Q: A leucine on a strand of the target, the CRISPR-associated endoribonuclease Cas2 from the PVC group, lies beneath a hydrophobic patch of this nanobody.

Target: MRRCYLVCYDIRDPKRLRRVHKVLKGYGEAWQLSVFFCVLQDIDRVRLQSELEEQMNLSEDQAVILDLGASEQEARKAATVIGHSLPEQYGGVVVV

Starting nanobody: QVQLQESGGGLVQAGGSLRLSCAASGRTNYDTIYGWFRKAPGKEREFVAAIIVRVDRTYYADSVKGRFAFSRDNAKNTVYLQMNSLKPEDTAVYYCVAVVLGEETDGGPGVGIYWGQGTQVTVSS

The predicted pose of the binder on its target:
Amino acid sequence: MRRCYLVCYDIRDPKRLRRVHKVLKGYGEAWQLSVFFCVLQDIDRVRLQSELEEQMNLSEDQAVILDLGASEQEARKAATVIGHSLPEQYGGVVVV
Amino acid sequence: QVQLQESGGGLVQAGGSLRLSCAASGRTNYDTIYGWFRKAPGKEREFVAAIIVRVDRTYYADSVKGRFAFSRDNAKNTVYLQMNSLKPEDTAVYYCVAVVLGEETDGGPGVGIYWGQGTQVTVSS
Repeated sequence: MRRCYLVCYDIRDPKRLRRVHKVLKGYGEAWQLSVFFCVLQDIDRVRLQSELEEQMNLSEDQAVILDLGASEQEARKAATVIGHSLPEQYGGVVVV
Repeated sequence: QVQLQESGGGLVQAGGSLRLSCAASGRTNYDTIYGWFRKAPGKEREFVAAIIVRVDRTYYADSVKGRFAFSRDNAKNTVYLQMNSLKPEDTAVYYCVAVVLGEETDGGPGVGIYWGQGTQVTVSS
């Protein structure tokens, strides 16, 4: 069964940040800086977690995966206000 | 900087109830997501529940849905996890997390992720 996940991450090194972003682009869509929305089956959620851990320095980087349930419609209601709260997404320097 | 302090854990019989609290201090905003995760011996830390403050929506792991209720008190800057119908498999250290969106971090603008130190919940059969 597919479930919706919100993946939030804080990566302290620009090179690792780019690699984490590249992994997540294979699994979902960016909602804002360091926040991805993913619709995944269980095996792909486990694979995603493993692939993130491979790119991260676990002593200084963090990621959380929030389970938003099986309804994509209900999960996407979480996103209605997240994107416009990051004005630097369009006006600042972003290292991704 | 955000600091989180959990309380309300303890020993309870199966079928019983506990209410966990997580008091936040420091800079939080409407773009804060609060969550509860738990760690049982021999298991990875697992998601329990989240509240997305800006839209006031709560989300639950299937294993706790219908038994646990997440709530928030804006005046006290505190979130709660009401745990009912507790089972031995709910035994774990419960951690509160705050994800602060749009925060200046060491890697530049992004998210800040802050954890409490955890509170033990033990459910005896």

How do they meet?

A: That leucine, target L66, is covered by binder I33, F37 and F47, with CDR2 and CDR3 on either side. Numbering is sequential along each chain, not by an antibody scheme. All structures here are computed models, and the binding outcomes are predictions drawn from them.

Q: What does the binder mutation G102->V do in CDR3?

A: Predicted binding is greatly reduced. Neither residue holds a steady contact, and binder V111 loses target Y9. The loop may need glycine's flexibility.

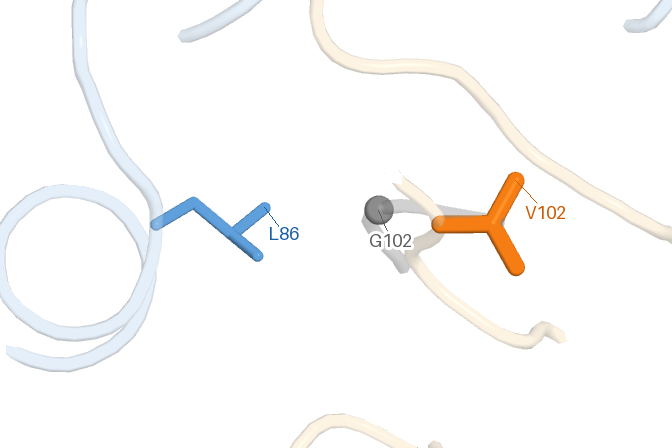
G102->V near target L86, with the old side chain gray, the new one orange and target residues blue. Throughout, dashed lines are the polar contacts of just the one model drawn; the text counts only contacts that most of the models share.

Q: And Y59->H, L101->V, G102->A and T105->Y together?

A: Predicted binding is sharply reduced, with no reliable placement of the binder. Its Y59 originally rests on target L68 and its L101 on target I82. Both shrink, but no single mutation can be blamed.

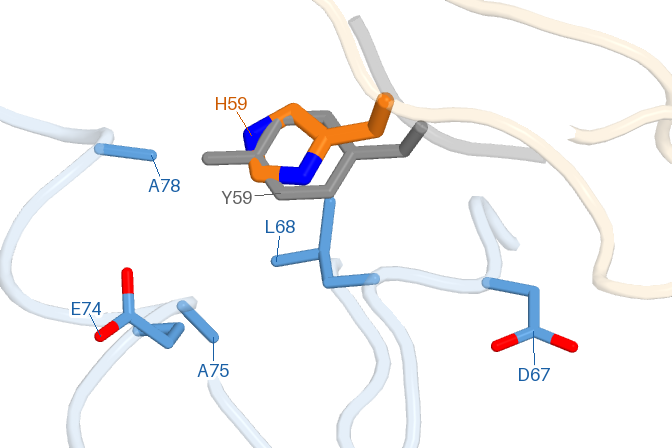
Y59->H beside target L68, E74 and A78.

Q: What about Y59->G, G107->A, V111->P and I113->F?

A: Again predicted binding is greatly reduced. Docking becomes uncertain. In the starting design, binder V111 contacts target Y9 and S34, while binder I113 lies against target Y9, D10, Q62 and V64. Proline and a bulky ring may distort that stretch.

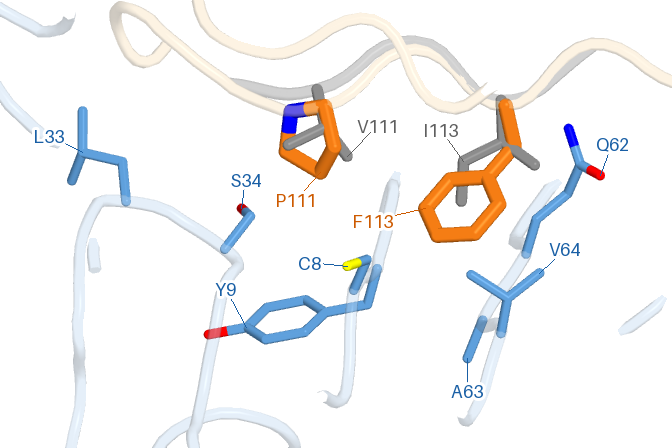
I113->F and V111->P, overlaid on the earlier pose, near target Y9, S34, Q62 and V64.

Q: How does Y59->V with P109->E fare?

A: Predicted binding is reduced. Valine still reaches target L68, and position 109 only grazes target L33 either way. Binder R57 trades its contact with target K77 for backbone hydrogen bonds, so the contacts give no clear cause.

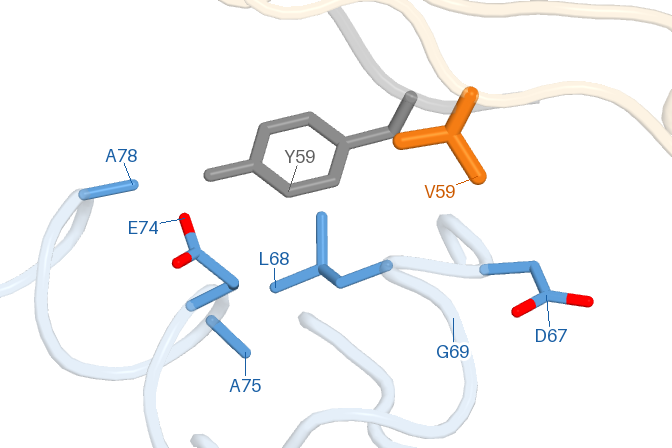
Y59->V beside target L68, E74 and A78.

Q: Suppose Y59->V comes with L101->E, G107->Y and I113->V?

A: This variant's predicted binding is much reduced, and no dependable pose emerges. A charge replaces the leucine against target I82, and binder I113 loses a carbon; either could contribute.

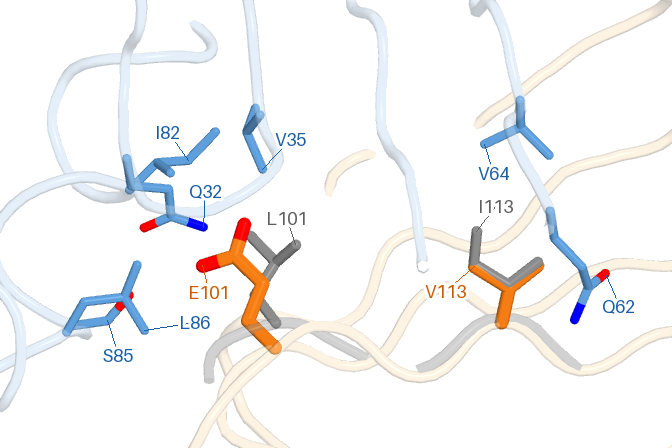
I113->V and L101->E, overlaid on the earlier pose, near target Q62, V64 and I82.

Q: What does D31->N do in CDR1?

A: It leaves predicted binding essentially unchanged. Aspartate makes no lasting contact and asparagine merely brushes target I82, so the charge seems unimportant.

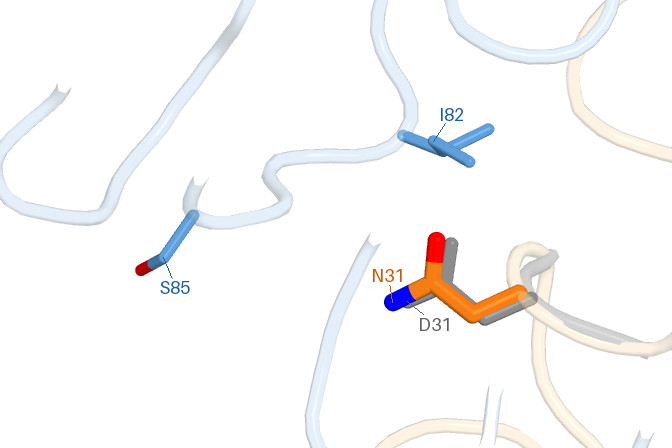
D31->N near target I82 and S85.

Q: And Y30->S with D31->G?

A: Predicted binding is improved, making this the best design so far. Neither position engages the target steadily before or after, so contacts do not explain it. Binder V111 loses target Y9 here too, suggesting that contact is dispensable.

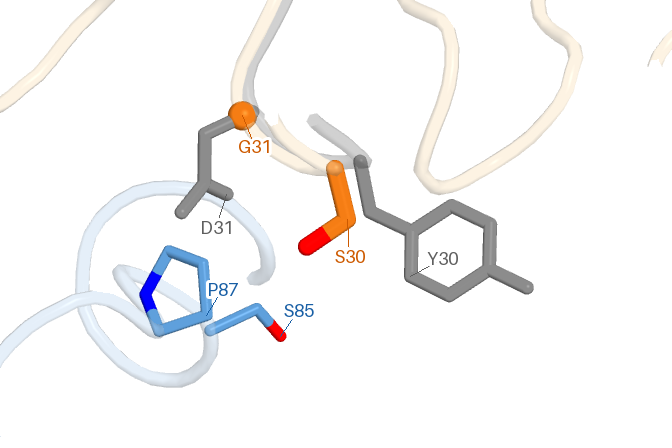
D31->G and Y30->S near target S85 and P87.

Q: On that background, what about N29->F, I33->V, Y59->N and P109->L?

A: Predicted binding is heavily reduced. The binder docks differently: its V33 touches target V96 as well as L66, and its N59 hydrogen-bonds to the backbone of target D67 instead of covering L68. The mutations' effects cannot be separated.

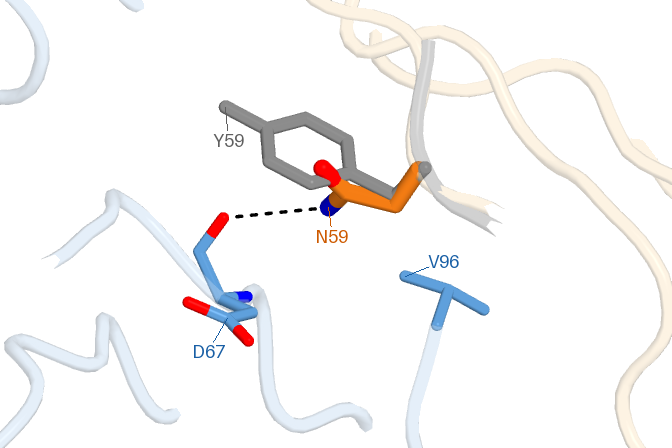
Y59->N near target D67 and V96, with the old binder overlaid on the new pose.

Q: What does I33->D do alone?

A: It greatly reduces predicted binding. The model no longer settles on a pose. Isoleucine lies against target L66, and burying a carboxylate beside that leucine is probably costly.

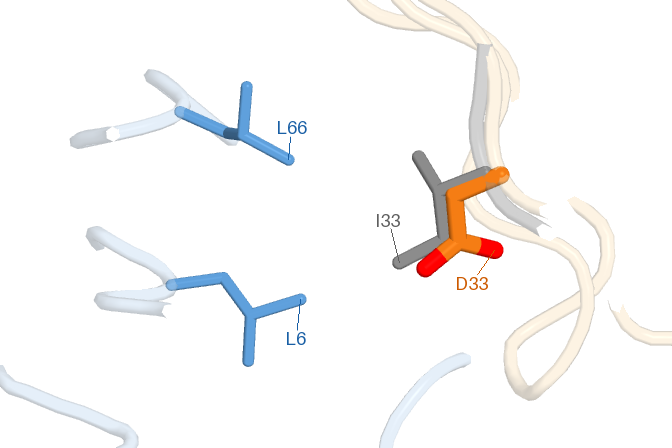
I33->D, overlaid on the earlier pose, near target L6 and L66.

Q: And V111->L?

A: Predicted binding is reduced. Leucine keeps target S34 and adds C8 and D10, but the pose shifts and binder W115 loses target V64. The longer side chain may push the binder out of place.

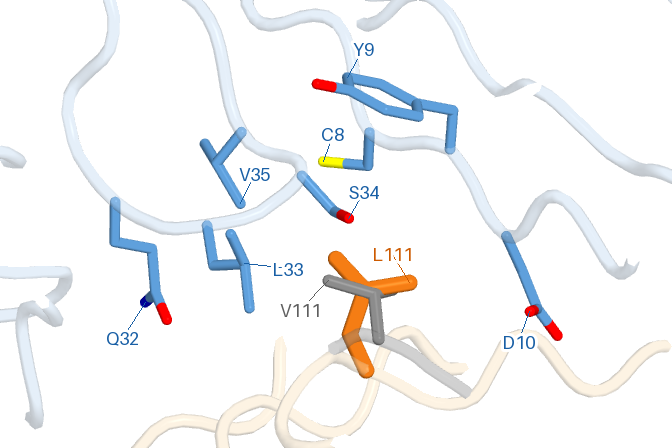
V111->L among target C8, D10 and S34.

Q: What happens with V55->T in CDR2?

A: Predicted binding is improved, and this becomes the best design so far. Threonine gives up valine's contact with target V81, while binder R54 gains a hydrogen bond to the V81 backbone. A small polar residue may suit this loop edge better.

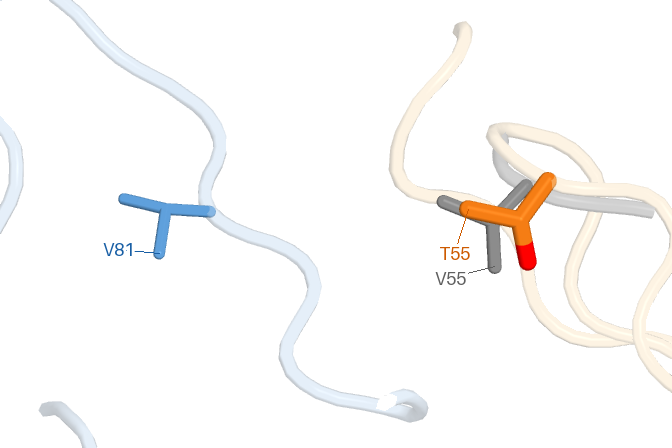
V55->T beside target V81.

Q: Keeping that, what about I52->F, R54->S, V99->I and G112->K?

A: Together they improve predicted binding, and all carry forward. Binder I52 only skims target A78, whereas phenylalanine fills in against L6, L68 and A78. Binder S54 hydrogen-bonds to target T80, replacing arginine's bond to V81. Binder I99 extends from target C8 to V64 and L66. Binder K112 adds a salt bridge to target D10, though near the like-charged R12. Fuller hydrophobic packing plausibly helps, but no mutation is tested alone.

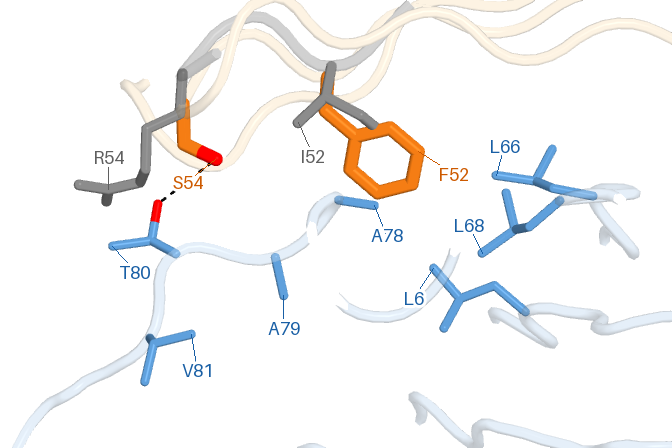
I52->F and R54->S near target L6, L68, A78 and T80.

Q: What does Y59->I do to this design?

A: Predicted binding is greatly reduced. The tyrosine now lies against target L68, A75 and A78 and hydrogen-bonds to the backbone of E74 and A78. Isoleucine keeps only L68, suggesting that the ring's reach and hydroxyl matter.

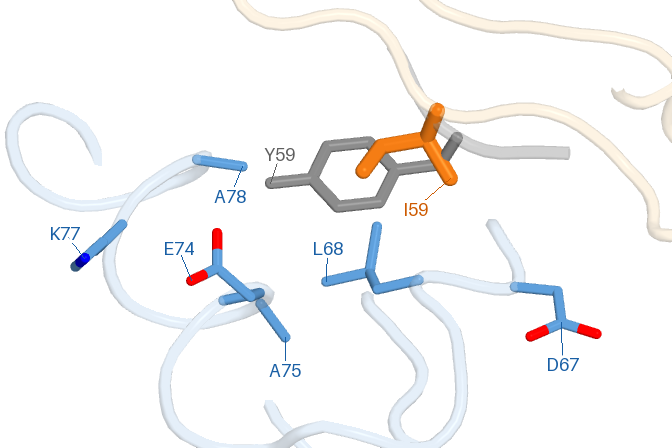
Y59->I beside target L68, E74, A75 and A78.

Q: And T55->F with P109->F?

A: The pair reduces predicted binding. Binder T55 by now hydrogen-bonds to the backbone of target A78; phenylalanine exchanges that for contact with K77, A78 and V81. Binder F109 hardly reaches target L33. The lost bond may matter, though either mutation could be responsible.

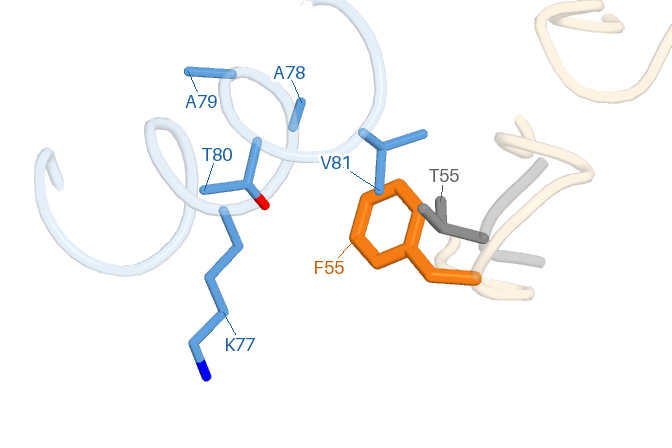
T55->F near target K77, A78 and V81.

Q: How about A50->L, Y59->M, G108->A and G110->D?

A: Predicted binding is strongly reduced. Binder L50 gains packing on target L66 and binder D110 hydrogen-bonds to target S34, but binder F52 loses target L6. Methionine, like isoleucine, retains only target L68, which may explain part of the drop.

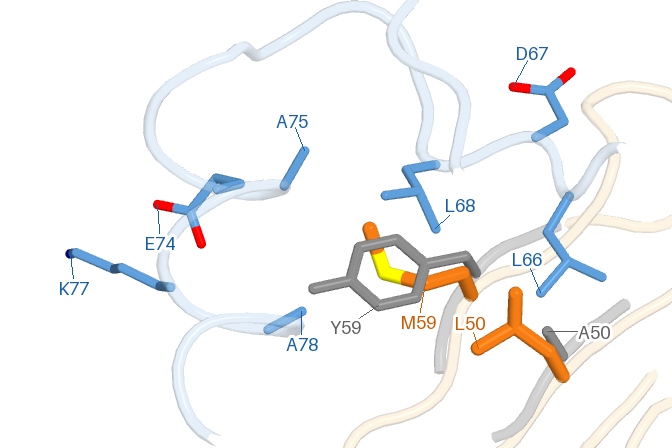
Y59->M and A50->L near target L66, L68 and A78.

Q: And R57->F, Y59->M, L101->Y and V111->Y?

A: Predicted binding is greatly reduced, with no trustworthy pose. The mutations remove binder R57's salt bridge to target E74 and binder Y59's hydroxyl, and put large rings where smaller side chains meet target Q32, Y9 and S34. Any of these could contribute.

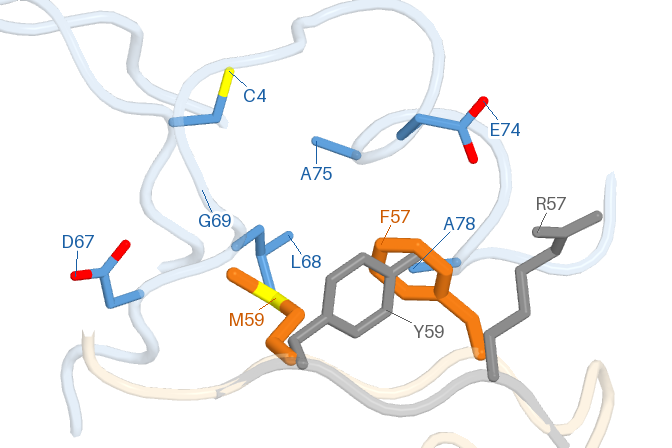
Y59->M and R57->F, overlaid on the earlier pose, near target L68, E74 and A78.

Q: Which design is best overall?

A: The one carrying Y30->S, D31->G, I52->F, R54->S, V55->T, V99->I and G112->K. Its predicted binding is greatly improved over the start, with a confidently modelled interface.

Final nanobody: QVQLQESGGGLVQAGGSLRLSCAASGRTNSGTIYGWFRKAPGKEREFVAAIFVSTDRTYYADSVKGRFAFSRDNAKNTVYLQMNSLKPEDTAVYYCVAIVLGEETDGGPGVKIYWGQGTQVTVSS

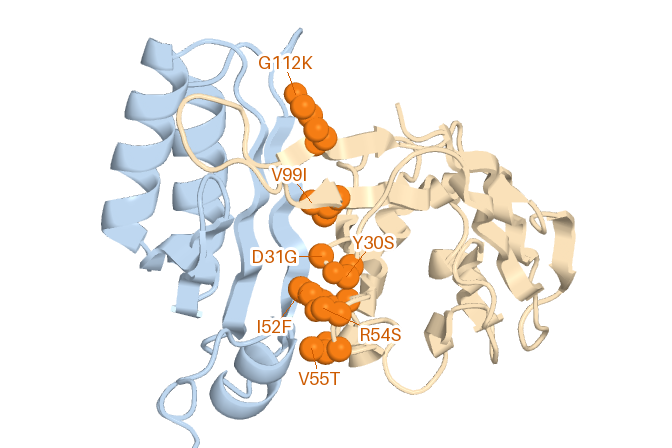
The final complex, with the target pale blue, the binder pale orange and side chains that differ from the start as orange spheres.

Q: What does this target want from a binder?

A: The predictions favor hydrophobic cover over target L6, C8, V64, L66 and L68, supplied by binder I33, F37, F47, F52, I99 and I113. They favor tyrosine at binder position 59, reaching from target L68 to the E74–A78 helix, and small polar residues at binder 54 and 55. Around the rim, binder R57, D62 and K112 pair with target E74, R3 and D10, though these bridges are not tested alone.

They disfavor a negative charge at binder 33, replacing binder Y59 or G102, and enlarging binder V111. Added contacts do not reliably improve predicted binding, especially when hydrogen bonds are lost or the pose shifts.